The target is a DUF4258 domain-containing protein from Actinomycetota, and the sequence shown may be one domain of it.

Target sequence: MVFVLERIHARHPELRAEDVAHAWEHAIVSAARSDARPFEYLAVGYDARGRLIEMVGRANENGDWVIWHAFTPPTPKARRELGLE

The binder is a nanobody, a single antibody domain that reaches its target mainly through three loops, CDR1, CDR2 and CDR3.

Starting binder sequence: QVQLAESGGGLVQAGGSLRLSCAASGRTSSLDVMGWFRQAPGKERDFVAGINLINGGTYYADSVKGRFTITRDNYKNTLYLQMDSLKPEDTAVYYCKGIIVTRNPMRAEIVWGQGTLVTVSS

This is the structural model for those sequences.
């Protein structure tokens, strides 16, 4: 299951939880972050409306994803980390 | 699936060294990240060290930096933790953890070993 934190919609009203969950589940690229947080994942994916969304999340002990960051379009930093540039 | 089994724990004097092993079996090519955690009596399980199995990047808790080294042998599907300059406060049960991530859809599976006891005497 994918849990999208409410703060994402509060900060970015155009991003609804279902948009982010869809983009996460169908991410076109994702990577475990290797610097300070090896169990934290960065991903980029499309929502059902065709927006490209960068997202950060972590799997909990039940294997559910918790997404605490989303932004559209993806930042240059996120694209560099994922090898999209 | 994937199973993890730790070994190499034991009793060692302060200042000594131990090497822990974590043998992975099953569909081990599905592992994205592995790491070591430890749990002292009456405390929560704390992160020790981790390795990204895709790019080889490593991360260490501040309390072990410069003393512990995480490595992996891809041939044997084994994760190691070399523990040098051991201190009594390193006494704990050490656990190996892995995460399996499959994509499209993004699915996660958490795997833990059974633990191996490390006791560091003064």
């Amino acid at each position: 299951m994918v849990f999208v934190l409410e703060r994402i919609h509060a900060r970015h009203p155009e991003l609804r939880a279902e948009d982010v969950a869809h983009a996460w589940e169908h991410a076109i690229v994702s990577a475990a972050r290797s610097d300070a947080r090896p169990f934290e994942y960065l991903a980029v994916g499309y929502d059902a409306r065709g927006r490209l969304i960068e997202m950060v999340g972590r799997a909990n002990e039940n294997g559910d994803w918790v997404i605490w960051h989303a932004f559209t379009p993806p930042t240059p930093k996120a694209r560099r980390e994922l090898g999209l540039e | 699936q994937v199973q993890l089994a730790e070994s190499g724990g034991g009793l060692v004097q302060a200042g000594g060294s131990l090497r822990l092993s974590c043998a992975a079996s099953g569909r081990t090519s599905s592992l994205d990240v592995m790491g070591w955690f430890r749990q002292a009596p009456g405390k929560e399980r704390d992160f020790v060290a981790g390795i990204n199995l895709i790019n080889g990047g490593t991360y260490y808790a501040d309390s072990v930096k410069g003393r512990f080294t995480i490595t992996r042998d891809n041939y044997k599907n084994t994760l190691y933790l070399q523990m040098d300059s051991l201190k009594p406060e390193d006494t704990a049960v050490y656990y190996c953890k892995g995460i399996i991530v499959t994509r499209n859809p993004m699915r996660a599976e958490i795997v833990w070993g059974q633990g191996t006891l490390v006791t560091v005497s003064s």

Residues are numbered sequentially along each chain, not by an antibody scheme. Every structure and outcome here is computed, not measured, so experiments might tell a different story.

How does the starting design sit? CDR3 does most of the work. Its Met106 lies against the target's Trp24, Glu25, Ser30 and Trp65, while Ile99 and Val101 cover the target's Phe39, Tyr41 and Trp65. The binder's Lys97 forms a salt bridge with the target's Glu61. CDR1 brings Asp32 to Tyr41 and Val33 to Phe39. CDR2 brings Asn52 to the backbone of Ala32, and Tyr59 to Asp35 and Ala36. Each variant below starts from the best design so far.

## Variant 1: CDR1

Does p.Ser30Gly + p.Asp32Glu make this binder stickier to the target? Ser30 has no steady contact, while Asp32 hydrogen-bonds to and packs against the target's Tyr41.

Yes, stickier, by prediction, and both substitutions are carried forward. Glu32 keeps the hydrogen bond but not the packing. Nearby, Val33 now reaches Tyr41, and Asn52 also bonds to the backbone of Arg33. Perhaps the longer acid lets its neighbors settle better, though Gly30 may share the credit.

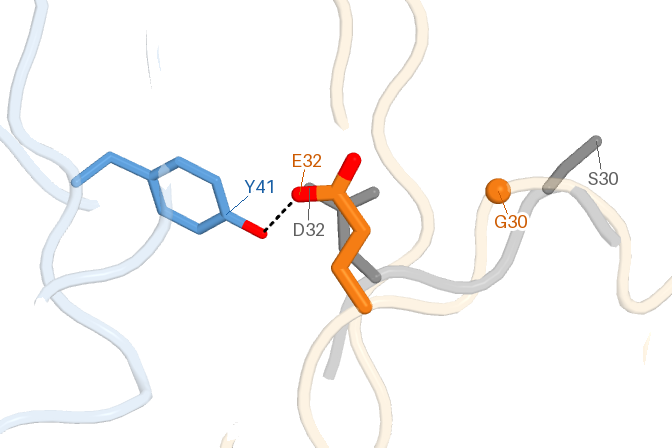
p.Asp32Glu and p.Ser30Gly near the target's Tyr41, with the old side chain gray, the new one orange and the target's residues blue. In every panel, a dashed line is a polar contact in that particular model; the text follows the consensus of the predictions, so the two can differ.

## Variant 2: CDR2 and CDR3

What happens to affinity for the target when p.Tyr59Asp + p.Ile99Asp + p.Arg103His is introduced? Tyr59 packs on the target's Ala36 and Pro38, Ile99 on Phe39 and Tyr41, and Arg103 hydrogen-bonds to Ser30.

Predicted affinity falls, and by a lot. The binder shifts its pose. Asp99 gains a bond to Tyr41 and His103 makes backbone bonds to Val29 and Ser30, but Glu32 loses Tyr41 and Lys97 loses its salt bridge with Glu61. A likely reason is that Asp99 sets a charge against the greasy face of Phe39.

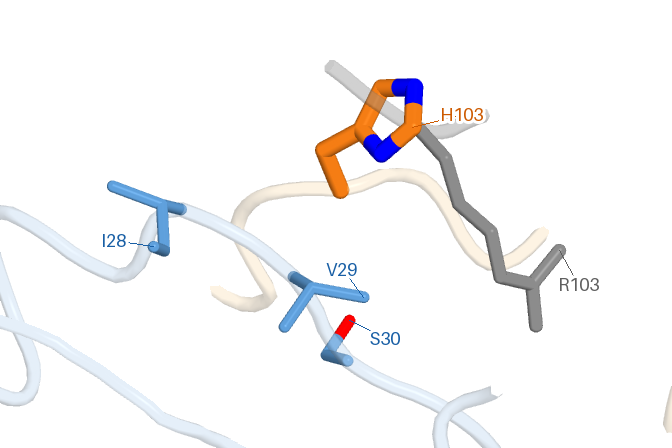
p.Arg103His near the target's Ile28, Val29 and Ser30, with the old binder laid onto the new pose.

## Variant 3: CDR1 and CDR2

With respect to the target, is the p.Gly30Asp + p.Asn52Ser + p.Asn55Asp variant predicted to improve on the best design so far? Gly30 touches nothing steadily, Asn52 bonds to the backbone of the target's Ala32 and Arg33, and Asn55 only brushes Ser34.

No, the model calls it a step backward. Ser52 has no steady contact, Asp30 makes none either, and Asp55 still only brushes Ser34. Serine is shorter than asparagine, so it probably cannot span the gap to the target's backbone.

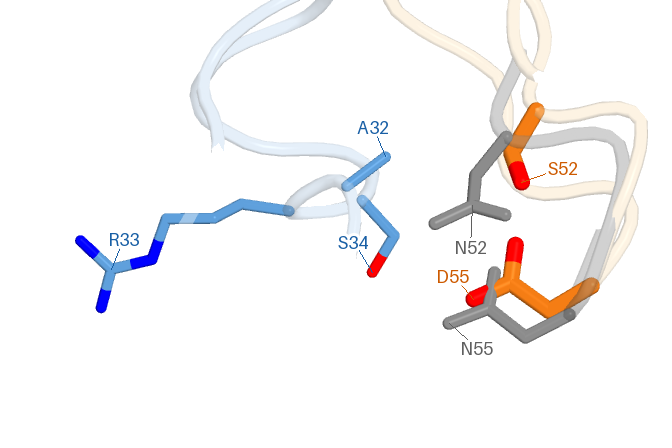
p.Asn52Ser and p.Asn55Asp near the target's Ala32, Arg33 and Ser34.

## Variant 4: CDR2 and CDR3

Would p.Asn55His + p.Tyr59Met + p.Asn104Tyr tighten or loosen the grip on the target? Asn55 grazes the target's Ser34, Tyr59 packs on Ala36 and Pro38, and Asn104 lightly touches Glu25, His26 and Ala27.

Loosen it, the prediction says. His55 loses its touch, Met59 keeps both of its partners, and Tyr104 makes only light contact with Ala27 and Ile28. The salt bridge between the binder's Arg107 and the target's Glu25 also goes. Met59 may cover the same ground less well because it lacks an aromatic ring.

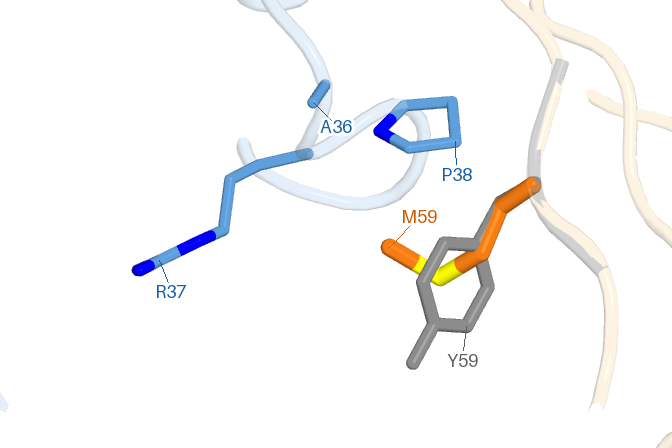
p.Tyr59Met near the target's Ala36, Arg37 and Pro38, with the old binder laid onto the new pose.

## Variant 5: CDR2 and CDR3

So, p.Asn55Asp + p.Asn104Arg: good idea or bad idea for binding? Both asparagines make only light contact, Asn55 with the target's Ser34 and Asn104 with Glu25, His26 and Ala27.

Good idea: predicted affinity rises, and both substitutions are carried forward. Asp55 now hydrogen-bonds to Ser34, and Arg104 to the backbone of Ile28. Val33 lets go of Tyr41 and Asn52 of Arg33's backbone, so the two new polar links plausibly outweigh those losses.

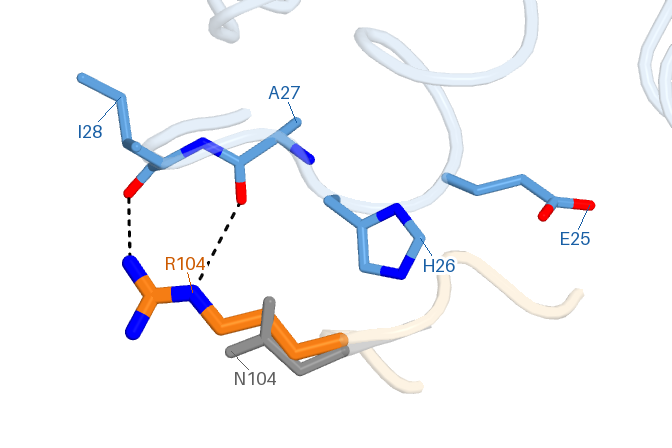
p.Asn104Arg near the target's Glu25, His26, Ala27 and Ile28.

## Variant 6: CDR1 and CDR2

What does p.Glu32Met + p.Asp55Asn do to the binder's affinity for the target? Glu32 hydrogen-bonds to the target's Tyr41, and Asp55 to Ser34.

It lowers it sharply, by prediction. Met32 packs on Tyr41 without the bond, and Asn55 merely brushes Ser34. Arg103 trades its bond to Ser30 for one to the backbone of Ile28, and Arg107 loses Glu25. The likely cost is polar: two charged side chains give way to neutral ones, and both bonds vanish.

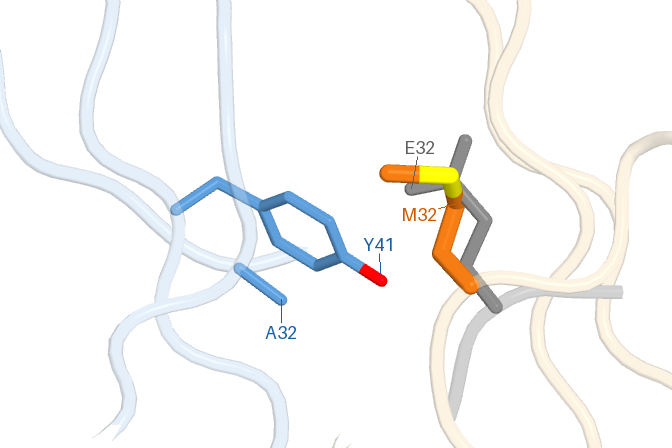
p.Glu32Met near the target's Ala32 and Tyr41.

## Variant 7: CDR1 and CDR3

Is the binder stickier with p.Val33Thr + p.Ile99Leu + p.Arg104Pro? Val33 and Ile99 both pack on the target's Phe39, and Arg104 bonds to the backbone of Ile28.

No, less sticky, the model predicts. Thr33 stays on Phe39, Leu99 covers both Phe39 and Tyr41, and Pro104 has no steady contact. One plausible factor is that threonine brings a polar group to a greasy contact, but the three changes are not separated.

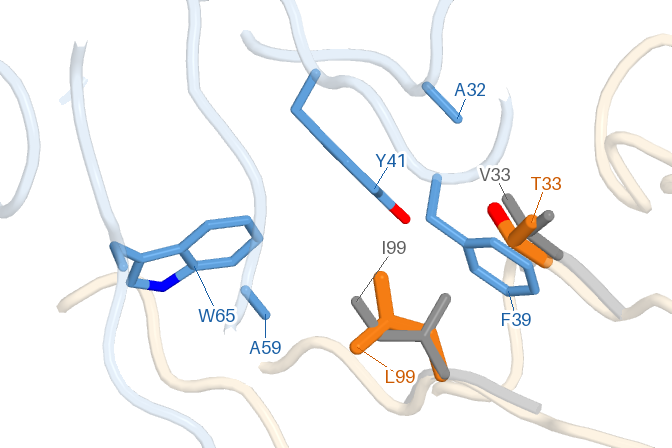
p.Ile99Leu and p.Val33Thr near the target's Ala32, Phe39, Tyr41, Ala59 and Trp65.

## Variant 8: CDR1 and CDR3

What happens to affinity when p.Val33Leu + p.Arg103Lys goes in? Val33 packs on the target's Phe39, and Arg103 hydrogen-bonds to Ser30.

It is predicted to fall steeply. Yet Leu33 packs on Ala32, Phe39 and Tyr41, and Lys103 bonds to Ser30 and its backbone. Arg107 does lose its salt bridge with Glu25, but the contacts alone do not account for so large a drop.

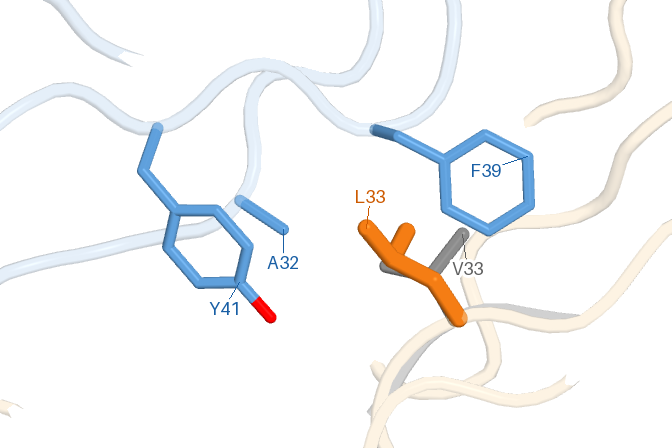
p.Val33Leu near the target's Ala32, Phe39 and Tyr41.

## Variant 9: CDR3

Is the p.Arg103Thr + p.Arg104Tyr variant predicted to be an improvement on the best design so far? Arg103 hydrogen-bonds to the target's Ser30, and Arg104 to the backbone of Ile28.

No, it is a large step backward in the model. Thr103 holds nothing steadily, and Tyr104 only grazes Ala27 and Ile28. Met106 gains Ala27, while Arg107 loses Glu25. Threonine is probably too short to replace arginine's reach to Ser30.

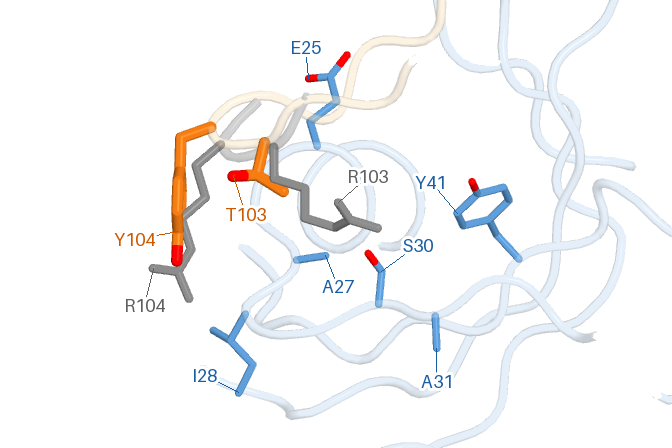
p.Arg104Tyr and p.Arg103Thr near the target's Glu25, Ala27, Ile28, Ser30, Ala31 and Tyr41.

## Variant 10: CDR2 and CDR3

Would p.Asn52Asp + p.Arg107Val tighten or loosen the grip? Asn52 bonds to the backbone of the target's Ala32, and Arg107 forms a salt bridge with Glu25.

Loosen it considerably, by prediction. Asp52 only grazes Ala32, Val107 only grazes Trp65, and Ile110 no longer packs on Glu61. Two polar links disappear together, and valine has no charge to offer Glu25, which may explain part of the loss.

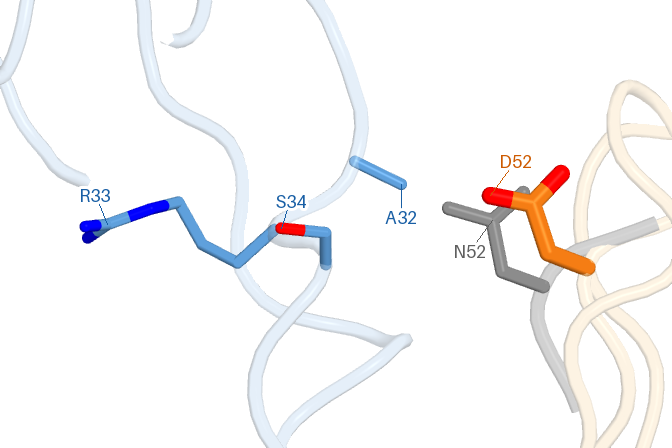
p.Asn52Asp near the target's Ala32, Arg33 and Ser34.

## Variant 11: CDR2 and CDR3

And p.Asn52Asp + p.Gly98Lys, good idea or bad? Asn52 again holds the backbone of the target's Ala32, and Gly98 lightly touches Phe39.

Bad idea; predicted binding drops a long way. The model cannot settle on a trustworthy placement, so there are no new contacts to read. Lysine is far bulkier than glycine and carries a charge, which could crowd the spot beside Phe39.

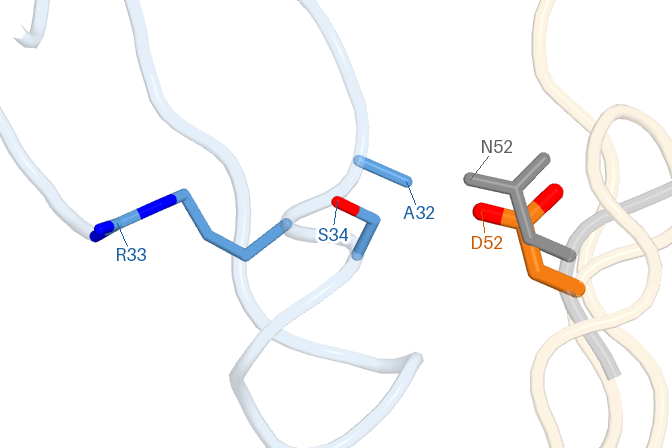
p.Asn52Asp near the target's Ala32, Arg33 and Ser34.

## Variant 12: CDR2 and CDR3

What does p.Asn52Leu + p.Arg104Tyr + p.Ile110Val do to affinity? Asn52 bonds to the backbone of the target's Ala32, Arg104 to that of Ile28, and Ile110 packs on Glu61.

It lowers it greatly, the model says. Leu52 packs on Ser34, while Tyr104 and Val110 make only light contacts. Phe47 gains Phe39, but Lys97 loses its salt bridge with Glu61. Leucine's side chain cannot hydrogen-bond, a likely part of the trouble.

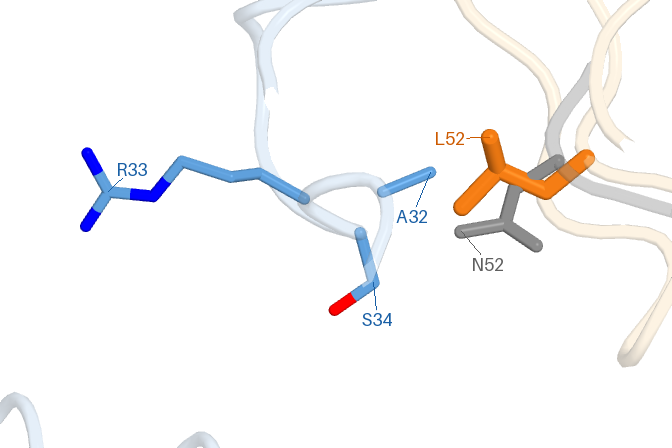
p.Asn52Leu near the target's Ala32, Arg33 and Ser34.

## Variant 13: CDR1 and CDR3

Does p.Met34Phe + p.Arg107Pro make the binder stickier? Met34 just brushes the target's Phe39, and Arg107 pairs with Glu25.

No, much less sticky, by prediction, and again no reliable pose emerges. Proline removes the positive charge facing Glu25 and stiffens the loop, so it is a reasonable suspect, though Phe34 is not cleared.

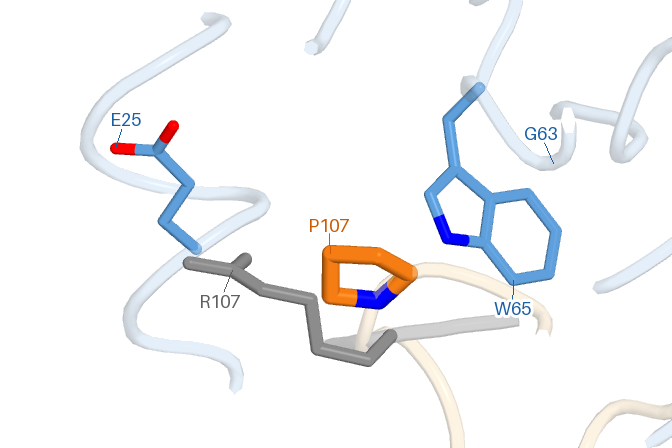
p.Arg107Pro near the target's Glu25, Gly63 and Trp65.

## Variant 14: CDR2

What happens to affinity with p.Asn52Asp + p.Tyr59Arg? Asn52 bonds to the backbone of the target's Ala32, and Tyr59 packs on Ser34, Asp35, Ala36 and Pro38.

The model has it falling heavily. Asp52 only grazes Ala32, and Arg59 makes light contacts with Ser34, Asp35, Arg37 and Pro38. Arginine gives up the aromatic ring and places a positive charge near the target's own Arg37, which probably does not help.

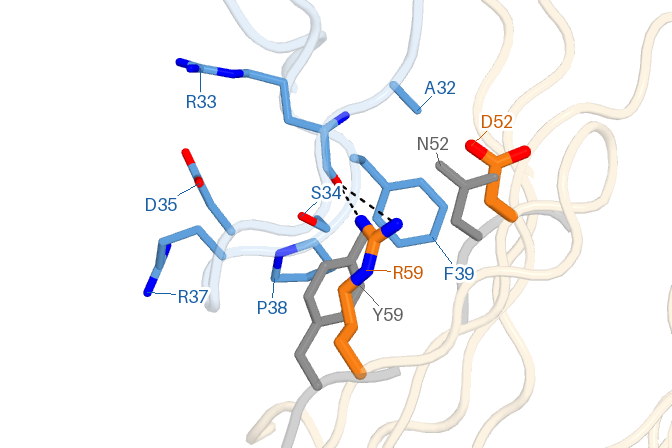
p.Tyr59Arg and p.Asn52Asp near the target's Ala32, Arg33, Ser34, Asp35, Arg37, Pro38 and Phe39.

## Variant 15: CDR2 and CDR3

Is p.Gly57Asp + p.Met106Ile predicted to improve on the best design so far? Gly57 barely meets the target's Ser34. Met106 packs on Trp24, Glu25, Ser30 and Trp65, and its backbone bonds to Glu25 and Trp65.

No, a big step backward, according to the model. Ile106 packs only on Ala27 and Trp65 and loses those backbone bonds. Asn52 and Tyr59 lose contacts too. Isoleucine is shorter and branched, so it likely fills the site less well than methionine.

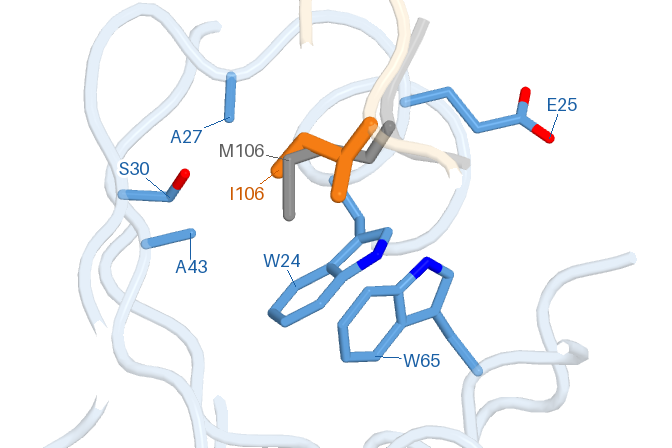
p.Met106Ile near the target's Trp24, Glu25, Ala27, Ser30, Ala43 and Trp65.

## Variant 16: CDR1 and CDR3

Would p.Val33Pro + p.Arg103Lys + p.Pro105Ala tighten or loosen the hold? Val33 packs on the target's Phe39, Arg103 bonds to Ser30, and Pro105 packs on Glu25.

Loosen it badly, by prediction, with no dependable pose to inspect. Proline at 33 may strain the loop, but nothing here separates the three substitutions.

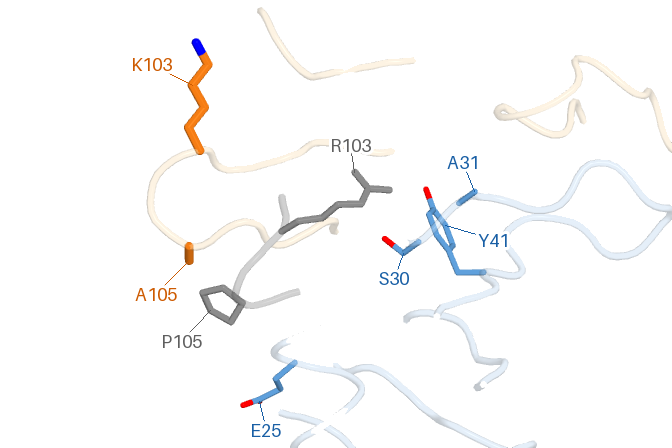
p.Arg103Lys and p.Pro105Ala near the target's Glu25, Ser30, Ala31 and Tyr41, with the variant laid onto the earlier design's pose.

## Variant 17: CDR2

How about p.Asn52Gly + p.Tyr59Asn: good idea or bad idea? Asn52 bonds to the backbone of the target's Ala32, and Tyr59 packs on Ser34, Asp35, Ala36 and Pro38.

Bad idea; predicted binding drops. Gly52 makes a backbone bond to Ser34, and Asn59 bonds to the backbone of Ala36 while still packing on Pro38. Elsewhere, Trp112 loses Glu61 and Lys97 loses its packing on Phe39. Asn59 is small and has no ring, so it probably covers less surface.

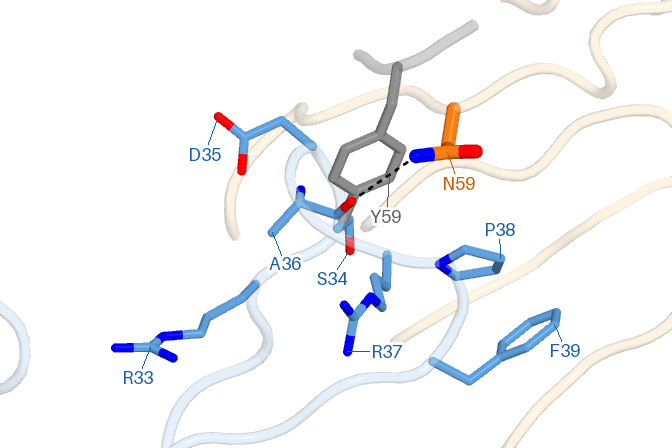
p.Tyr59Asn near the target's Arg33, Ser34, Asp35, Ala36, Arg37, Pro38 and Phe39.

## Variant 18: CDR2 and CDR3

What does p.Tyr59Trp + p.Ile99Asn + p.Ile110Val do to the binder's affinity? Tyr59 packs on the target's Ser34, Asp35, Ala36 and Pro38, Ile99 on Phe39, and Ile110 on Glu61.

It lowers it, the model predicts. Trp59 packs on Arg33, Ser34 and Pro38 and bonds to the backbone of Ser34 and Ala36. Asn99 stays on Phe39, Val110 makes only light contacts, and Lys97 loses its salt bridge with Glu61. A polar Asn99 against greasy Phe39 is one likely cost.

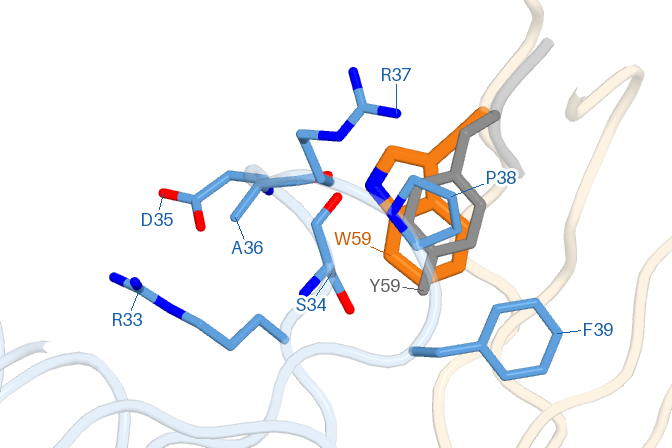
p.Tyr59Trp near the target's Arg33, Ser34, Asp35, Ala36, Arg37, Pro38 and Phe39.

## Variant 19: CDR2 and CDR3

Does p.Tyr59Trp + p.Arg104Val + p.Ile110Tyr make the binder stickier? Tyr59 and Ile110 pack as before, on the Ser34 to Pro38 stretch and on Glu61, and Arg104 bonds to the backbone of the target's Ile28.

Yes, stickier, by prediction, and all three are carried forward. Trp59 bonds to the backbone of Ser34 and Ala36 and packs on Ser34, Arg37 and Pro38. Tyr110 packs on Phe39, Ala59, Asn60 and Glu61 and bonds to Ala59's backbone. Val104 only grazes Glu25, and Arg107 loses its salt bridge there. Two broad aromatic residues that also hydrogen-bond may more than repay those losses.

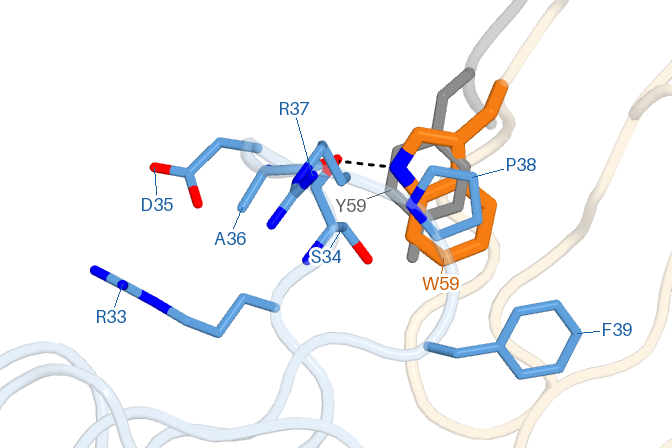
p.Tyr59Trp near the target's Arg33, Ser34, Asp35, Ala36, Arg37, Pro38 and Phe39.

## The final design

This last variant is the overall best, predicted to bind far better than the starting design. It differs by Gly30, Glu32, Asp55, Trp59, Val104 and Tyr110.

Final binder sequence: QVQLAESGGGLVQAGGSLRLSCAASGRTSGLEVMGWFRQAPGKERDFVAGINLIDGGTWYADSVKGRFTITRDNYKNTLYLQMDSLKPEDTAVYYCKGIIVTRVPMRAEYVWGQGTLVTVSS

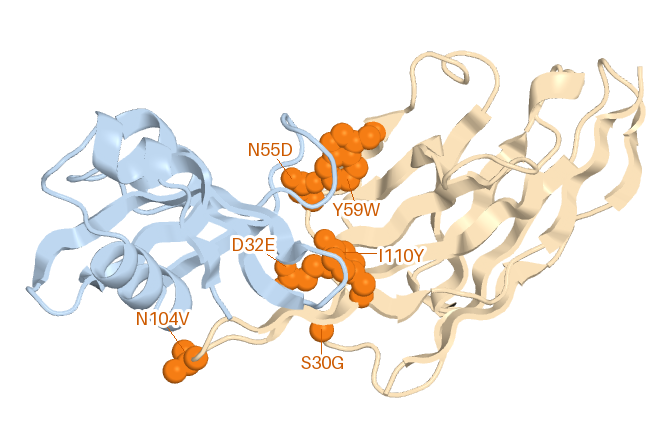
The whole final complex, with the target pale blue, the binder pale orange and the side chains that differ from the start shown as orange spheres.

## What this target wants from a binder

What do the predictions favor? Most substitutions came in company, so these are leanings, not laws.

In CDR2, they favor a large aromatic at 59, over the target's Ser34 to Pro38 stretch. Tyrosine serves and tryptophan appears in the final design, while aspartate, methionine, arginine and asparagine appear only in losing variants. Keep Asn52, which holds the backbone of Ala32: serine, aspartate, leucine and glycine all arrive with losses. Asp55 can bond to Ser34, though it did not rescue the variant that lost Asn52.

In CDR1, an acid at 32 suits Tyr41, and a compact, greasy Val33 suits Phe39.

In CDR3, keep Ile99 on Phe39, Arg103 by Ser30, and Met106 among Trp24, Glu25, Ser30 and Trp65. Every replacement tried at these positions sits in a losing variant. Tyr110 seems to suit the Ala59 to Glu61 edge, where valine makes only light contact. Position 104 looks more forgiving, since both arginine and valine appear in improved designs. Arg107 is a puzzle: its salt bridge with Glu25 is absent from the final design, yet both variants that replace it fare far worse.

What should be avoided? Chiefly, charged or polar side chains against Phe39, small or non-aromatic ones at 59, and proline in the contact loops at 33, 104 or 107, with the caution that none of these was tested alone.